# A nanobody against a DUF721 domain protein

The surface covered by this nanobody lies mainly on two helical stretches of a DUF721 domain-containing protein from Planctomycetota. One runs from a cluster of charged side chains through several alanines to a lysine, and the other presents glutamines and a second lysine.

Target sequence: MNRPSDPPKPRVQSIGSLVGQLISRRGYAQIAATDRFHEAIAAAVGKDLAAEVTVGKLNRGVLKVFAKDSVTIQELTFQKRSIIKQIGKQVPDAKISDIRFAVLTRS

Starting nanobody: QVQLVESGGGLVQPGGRLRLSCAASGFTDDSYYMQWYRQSPGTERELVAAISASGRFTDYGDSVKGRFTISRDNAKTTVYLEMNSLKPEDTATYYCSATHRGNEYWGRGTQVTVSS

The predicted pose of the binder on its target:
């Protein structure tokens, strides 16, 4: 047995291998959508603030957005409505309704 | 002091080509989202095309897909709309618009007329 040990399993799902393939294809589409979200954030808040941001997953209309510290989150929260509006222009298919901010922890 | 200036409009025959330009100035950085809109007399303004700040992502209105191409040259701070296979229904005033730091900016428009 010479294969390396594996990455963690995907979320526990009753349809694991089909979900894994869909996650892989969705993962490619999510990377493209992540870049679109990031560009929309930059258009809303400016290039410098957007450079401190990492776009996370979209779940049920809620986009998770990470920032380096609480000061950056405070600035982003102040501009949340503007960010949602701009995402609606640039990524309308995402149907975003809200953004949750969190501090990006090193892992 | 942000200014958007459109140019390149004119009179062209059906099936013809035009290239519109939107020269942008006064932005503090290049993170602006650009759109082209058009409006005919008696109608609502409609989205024609849009391009992300990096130029990587574009969108088009259904009526112009396959005929129009949006592009940008950030070194020249200019956005272009290449219009091919023009039809009389493309006759309109074409406006460029930009979103930067959450603010919308508009040009004065350029007239495109497609007529025999």
């Amino acid at each position: 047995m010479n294969r390396p040990s594996d990455p963690p399993k995907p979320r526990v799902q009753s349809i694991g291998s089909l979900v894994g393939q869909l996650i892989s294809r969705r993962g490619y589409a999510q990377i493209a959508a992540t870049d679109r979200f990031h560009e929309a954030i930059a258009a809303a808040v400016g290039k410098d603030l957007a450079a401190e941001v990492t776009v996370g997953k979209l779940n049920r209309g809620v986009l998770k957005v990470f920032a380096k510290d609480s000061v950056t989150i405070q600035e982003l929260t102040f501009q949340k409505r503007s960010i949602i509006k701009q995402i609606g222009k640039q990524v309308p298919d995402a149907k975003i309704s809200d953004i949750r901010f969190a501090v990006l922890t090193r892992s | 002091q942000v200014q958007l200036v459109e140019s390149g409009g004119g009179l062209v025959q059906p099936g013809g080509r035009l290239r519109l330009s939107c020269a942008a100035s006064g932005f503090t950085d290049d993170s602006y989202y650009m759109q082209w809109y058009r409006q005919s007399p008696g109608t609502e303004r409609e989205l024609v095309a849009a391009i992300s700040a990096s130029g990587r992502f574009t969108d088009y209105g259904d009526s112009v897909k396959g005929r129009f191409t949006i592009s940008r040259d950030n070194a020249k701070t200019t956005v272009y709309l290449e219009m091919n296979s023009l039809k009389p229904e493309d006759t309109a005033t074409y406006y460029c618009s930009a979103t930067h730091r959450g603010n919308e900016y508009w040009g004065r428009g350029t007239q495109v007329t497609v007529s025999s």

Every structure described here, and every gain, loss or tie in binding, was a computed estimate rather than a measurement. Numbering is sequential along each chain and follows no antibody scheme.

In the starting design, the binder's CDR1 reached target A42, K47 and Q90, while CDR2 covered target D35, R36 and E39. CDR3 lay against target A43, A44, Q86 and K89. Each variant made a single change to the current lead, initially the starting design, and was compared with it.

## Contacts across the three loops

The bottom line on T99L was poorer predicted binding. The binder's threonine in CDR3 had packed against target Q86 and hydrogen-bonded to K89. Leucine touched both and made a backbone hydrogen bond to Q86, but had no hydroxyl to offer K89. The binder also shifted, and its G102 lost backbone hydrogen bonds to target A43 and A44. These losses may have outweighed the added packing.

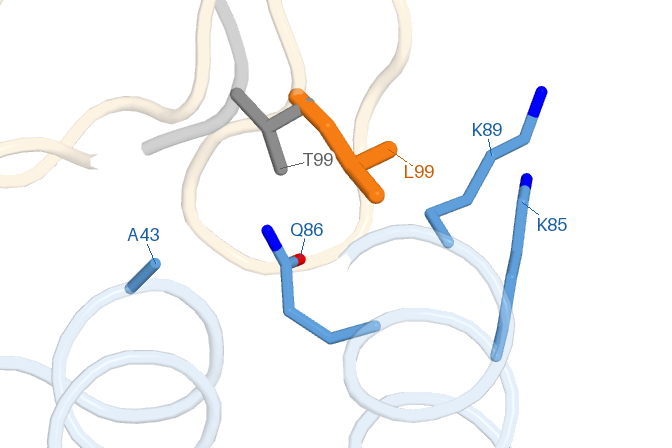
T99L near target A43, K85, Q86 and K89, with the old side chain gray, the new one orange and the target's residues blue. Only one of the repeated predictions is pictured each time, with dashes for its possible hydrogen bonds; the text follows the consensus of the predictions, so the two can differ.

Given Y33S, predicted binding to the target dropped sharply. The binder's tyrosine in CDR1 had rested against target Q90, and with serine no reliable placement of the binder emerged. Serine keeps a hydroxyl but has far less reach and surface, which suggested that the ring mattered.

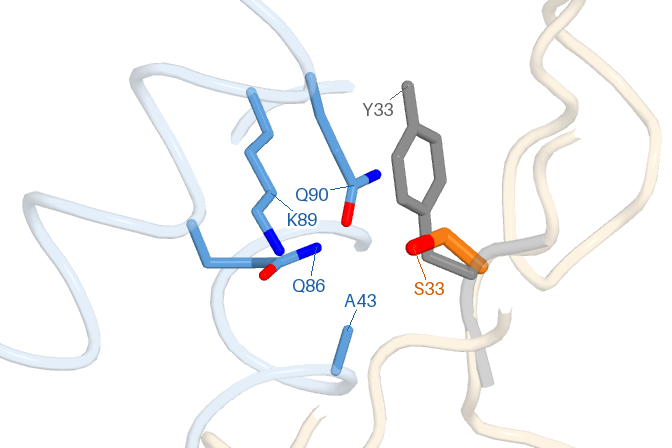
Y33S laid onto the earlier design's pose, with target A43, Q86, K89 and Q90.

Here S54P lowered predicted binding by a wide margin. The binder's serine in CDR2 had hydrogen-bonded to target E39 through both backbone and side chain, whereas the variant could not be positioned with confidence. Proline has neither a backbone NH nor a hydroxyl, so it probably removed two donors to the carboxylate at once.

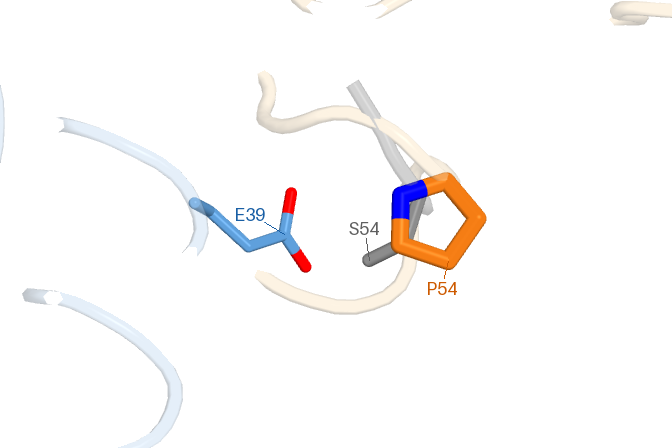
S54P laid onto the earlier design's pose, beside target E39.

For D30E, the verdict was much poorer predicted binding. The binder's aspartate in CDR1 had formed a salt bridge with target K47, and glutamate left the binding mode uncertain. Since the charge was conserved, the extra methylene may have misplaced the carboxylate or disturbed the loop.

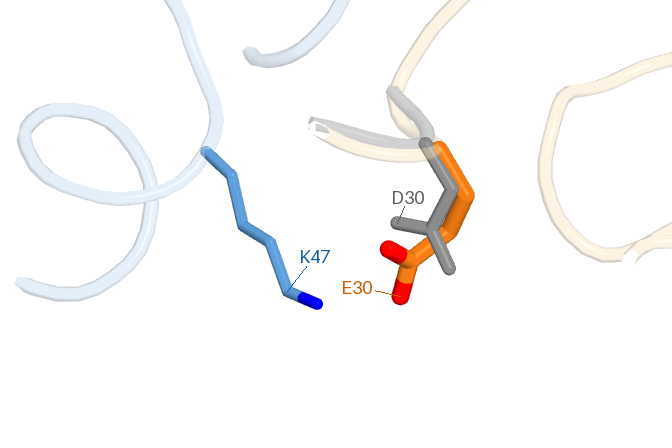
D30E laid onto the earlier design's pose, beside target K47.

With E104Y, modelled binding fell steeply. The binder's glutamate in CDR3 had paired with target K89 in a salt bridge. Tyrosine put a bulky neutral ring in place of that charge, and no dependable complex was obtained.

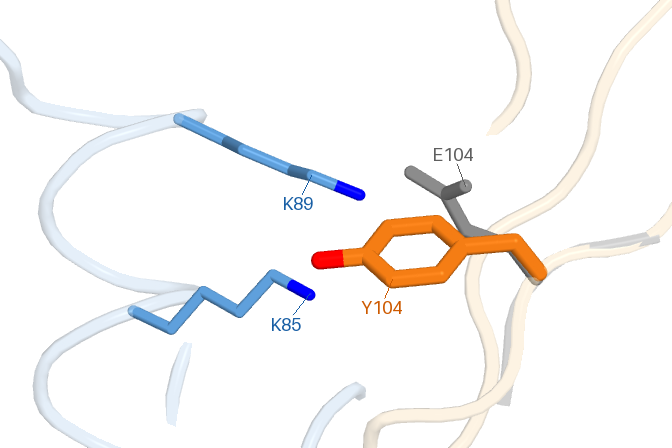
E104Y laid onto the earlier design's pose, with target K85 and K89.

E104G, at the same position, greatly lowered predicted binding. Glycine also gave up the salt bridge to target K89 and left the binder's placement unresolved. As a large and a tiny replacement fared alike, the missing negative charge was the likeliest common cause. The starting design remained the current lead.

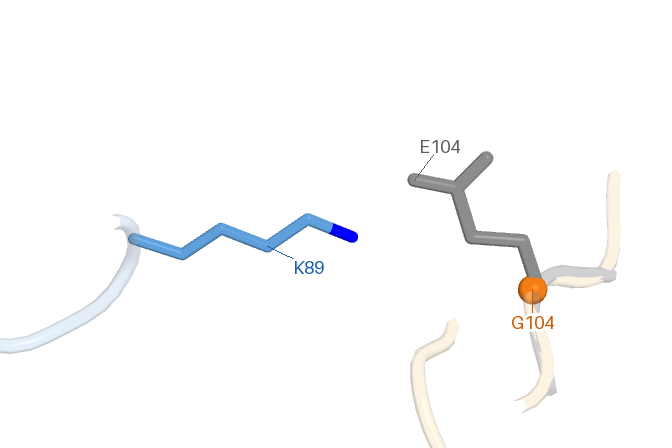
E104G laid onto the earlier design's pose, beside target K89.

## CDR1 and the start of CDR2

The result for S31A was greatly improved predicted binding, and this variant became the current lead. The binder's alanine packed against target A42 and K47 just as serine had, while nearby binder D29 gained a hydrogen bond to the K47 backbone. A methyl group plausibly suited the nonpolar surface of an alanine and a lysine's carbon chain better than a hydroxyl, which is costly to strip of water.

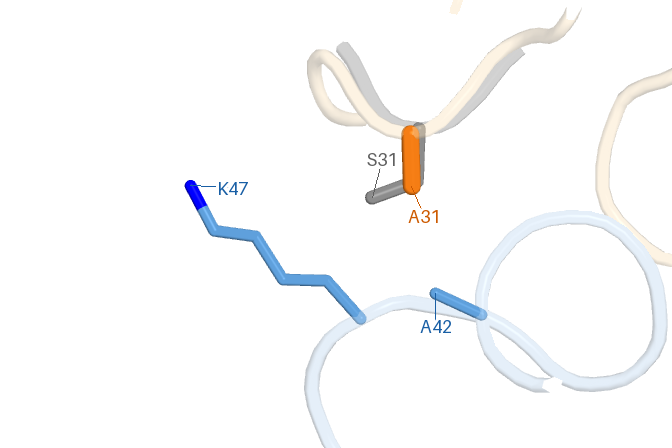
S31A with target A42 and K47.

Given Y33L, computed binding dropped a long way. Leucine still touched target Q90, as the tyrosine had. Binder G102 lost its backbone hydrogen bond to target A43, though binder R101 gained one to the backbone of target V45. That small exchange did not explain the size of the drop, but a branched aliphatic group was apparently no substitute for tyrosine.

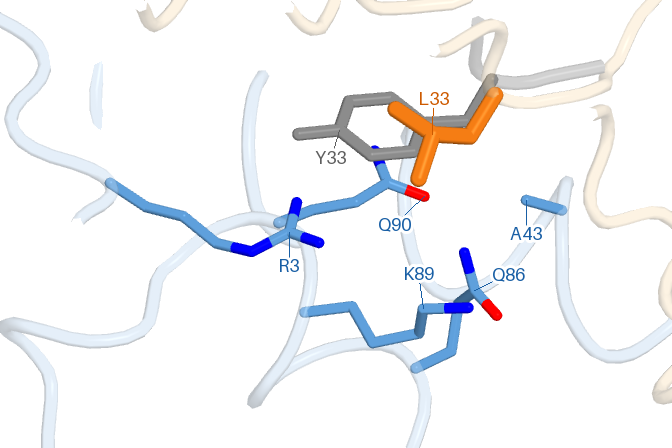
Y33L with target R3, A43, Q86, K89 and Q90.

Here A53G raised predicted binding, and it joined S31A in the current lead. Glycine kept the CDR2 backbone hydrogen bond to target E39, and binder S52 now packed against that glutamate as well. Removing the methyl may have let the loop settle more closely around E39, although binder G102 lost its backbone hydrogen bond to target A43.

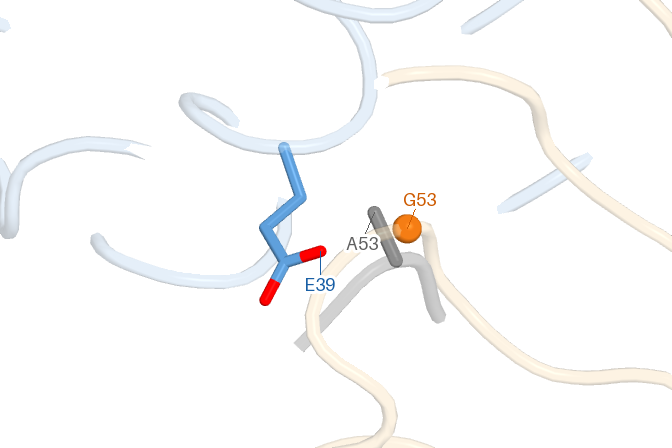
A53G beside target E39.

## The central helix and its neighbours

R101K left predicted binding essentially unaffected and was not carried forward. In the current lead, the binder's arginine in CDR3 made a backbone-to-backbone hydrogen bond with target A43 and another hydrogen bond to the V45 backbone. Lysine kept the first and traded the second for packing on target V45 and G46. Either long, basic side chain seemed to serve, perhaps because the A43 contact used only the main chain.

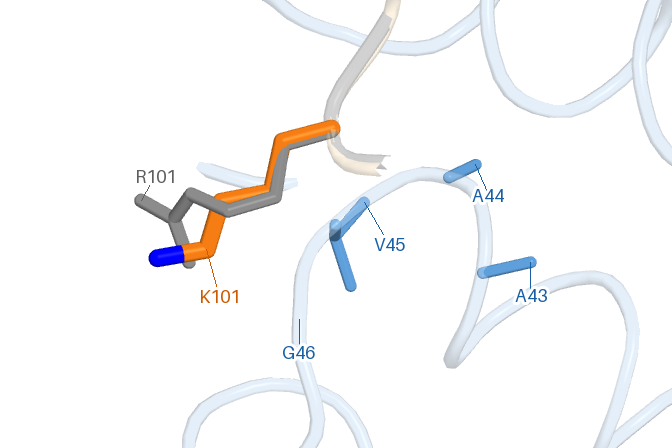
R101K with target A43, A44, V45 and G46, the old binder laid onto the new pose.

With F57P, modelled binding fell sharply. The binder's phenylalanine in CDR2 had lain across target D35, R36 and E39, whereas proline made no lasting contact. The binder moved and its G53 lost the hydrogen bond to target E39, though its R56 gained a salt bridge there. The flat ring had probably covered the carbon-rich stems of these charged residues, and proline may also have distorted the loop.

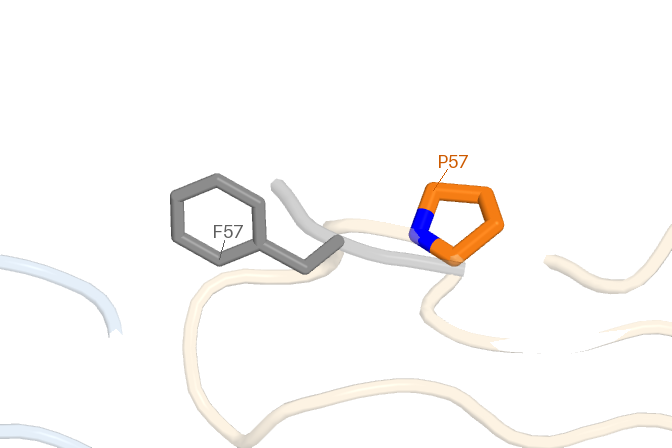
F57P with the old binder laid onto the new pose and no target residue close enough to be drawn.

Here R56Q weakened predicted binding considerably. The binder's arginine had packed against target D35 and formed a salt bridge with it, but the shorter, neutral glutamine held no consistent contact. The pose shifted, and the salt bridge between binder D59 and target R36 disappeared too. The two ion pairs may have worked together to hold CDR2 in register.

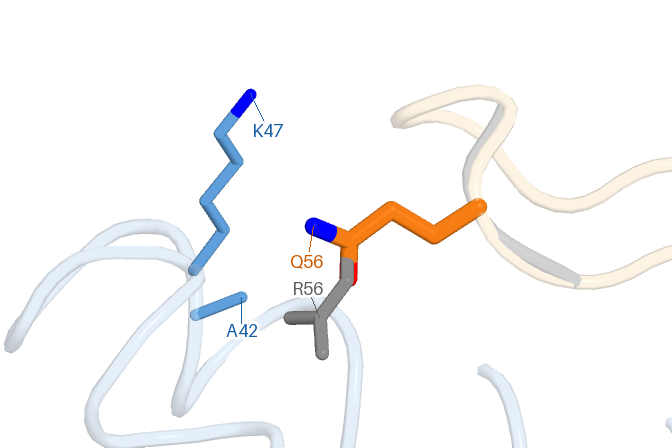
R56Q with target A42 and K47, the old binder laid onto the new pose.

## The Q90 side of the site

The bottom line on Y33R was far poorer predicted binding. Replacing the binder's tyrosine against target Q90 with arginine gave no trustworthy arrangement of the two proteins. Arginine has ample reach, but it is flexible and lacks the aromatic ring. Its positive charge may also have been unwelcome near target K89.

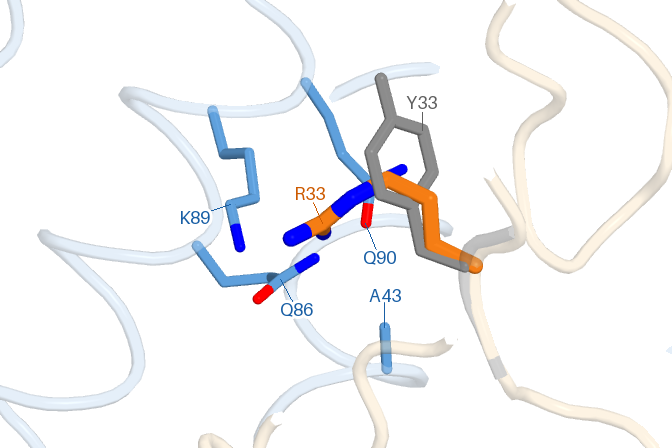
Y33R laid onto the earlier design's pose, with target A43, Q86, K89 and Q90.

Given Y33H, predicted binding dropped heavily. The binder adopted a different pose, in which histidine hydrogen-bonded to target Q74 and packed on Q74 and F78 in place of Q90. Even a smaller aromatic ring therefore did not preserve the original arrangement. Together with serine, leucine and arginine, this pointed to a need for tyrosine's particular size and shape.

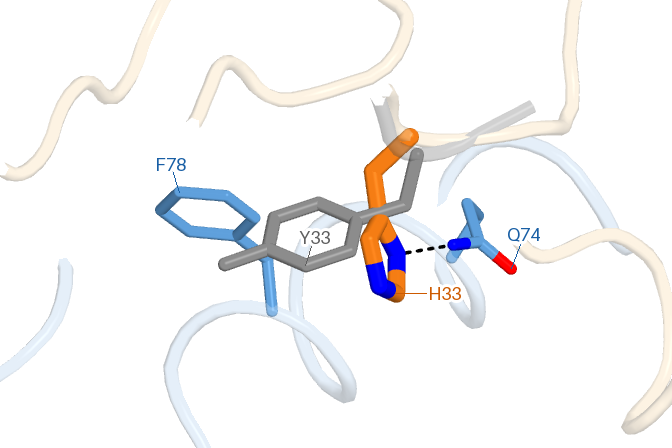
Y33H with target Q74 and F78, the old binder laid onto the new pose.

## CDR3 and CDR2 along the central helix

G102I lowered computed binding substantially. In the current lead, the binder's glycine only grazed target A44 and S82, and with isoleucine no convincing complex was found. A light contact did not necessarily mean spare room. The branched side chain may have crowded the target or prevented a CDR3 turn that glycine allows.

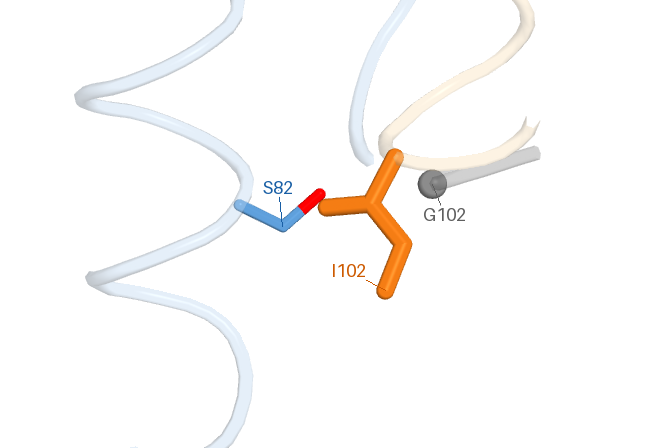
G102I laid onto the earlier design's pose, beside target S82.

For F57Y, the upshot was much the same predicted binding, so the current lead kept phenylalanine. Tyrosine preserved the packing on target D35, R36 and E39 and added a hydrogen bond to D35. Binder R56 gained a salt bridge to target E39 but lost its packing on D35, and binder S52 stopped packing on E39. The ring appeared to be the important feature, with the hydroxyl bringing no net benefit.

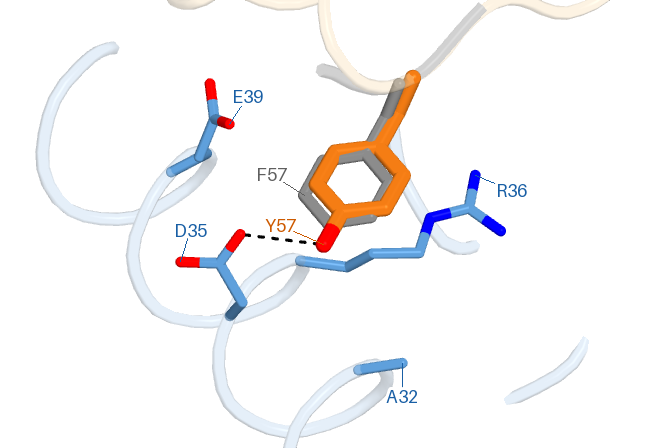
F57Y with target A32, D35, R36 and E39.

With D59G, modelled binding fell markedly. The binder's aspartate in CDR2 had formed a salt bridge with target R36, while glycine made no persistent contact and the binder shifted. The loss of the ion pair was a likely cause, although added backbone flexibility could have contributed.

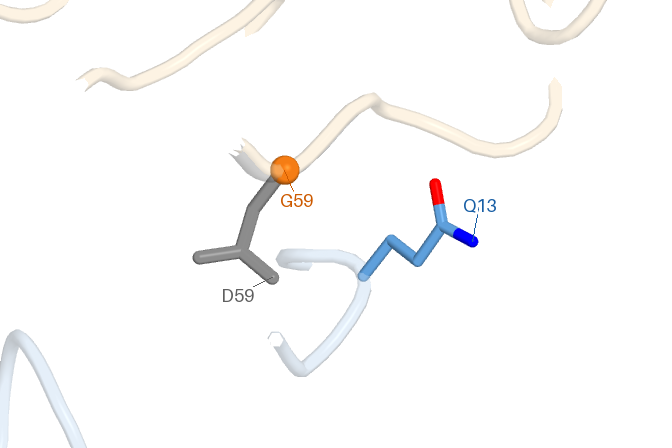
D59G with target Q13, the old binder laid onto the new pose.

Here H100Y raised predicted binding, and the variant became the current lead. The binder's histidine in CDR3 had only brushed target A43. Tyrosine packed against both A43 and G46, with some movement of the binder. Alanine and glycine leave a low, open surface at the end of the helix, which the larger ring probably covered better.

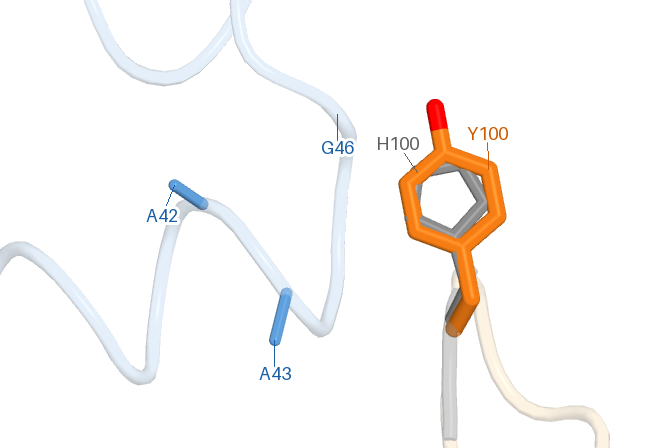
H100Y with target A42, A43 and G46.

## What the target wants from a binder

The best design overall combined S31A, A53G and H100Y. Its predicted binding was far better than that of the starting design, and its interface was modelled with confidence.

Final nanobody: QVQLVESGGGLVQPGGRLRLSCAASGFTDDAYYMQWYRQSPGTERELVAAISGSGRFTDYGDSVKGRFTISRDNAKTTVYLEMNSLKPEDTATYYCSATYRGNEYWGRGTQVTVSS

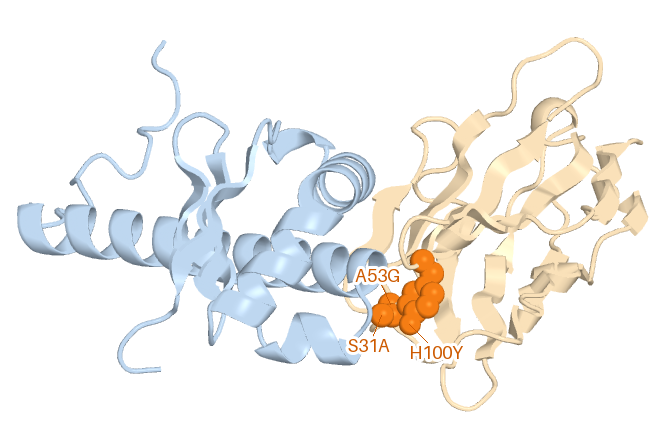
The whole final complex, with the target pale blue, the binder pale orange and the side chains that differ from the start as orange spheres.

The predictions favored complementary charges around the site: binder D30 against target K47, binder R56 against target D35, binder D59 against target R36, and binder E104 against target K89. Target E39 was best served by a compact set of hydrogen-bond donors from binder S52, G53 and S54.

Between these polar anchors, the predictions favored side chains sized to the surface. The binder did best with alanine at 31 against target A42 and K47, tyrosine at 33 against target K89 and Q90, and tyrosine at 100 over target A43 and G46. Binder position 57 accepted phenylalanine or tyrosine, and 101 accepted arginine or lysine. Threonine at 99, which hydrogen-bonded to target Q86 in the final design, was preferred to leucine.

On the binder, the changes to avoid, as predicted, were neutralizing a salt-bridge partner, lengthening D30, placing proline at 54 or 57, adding a bulky branched side chain at 102, and exchanging Y33 for any of the residues tried.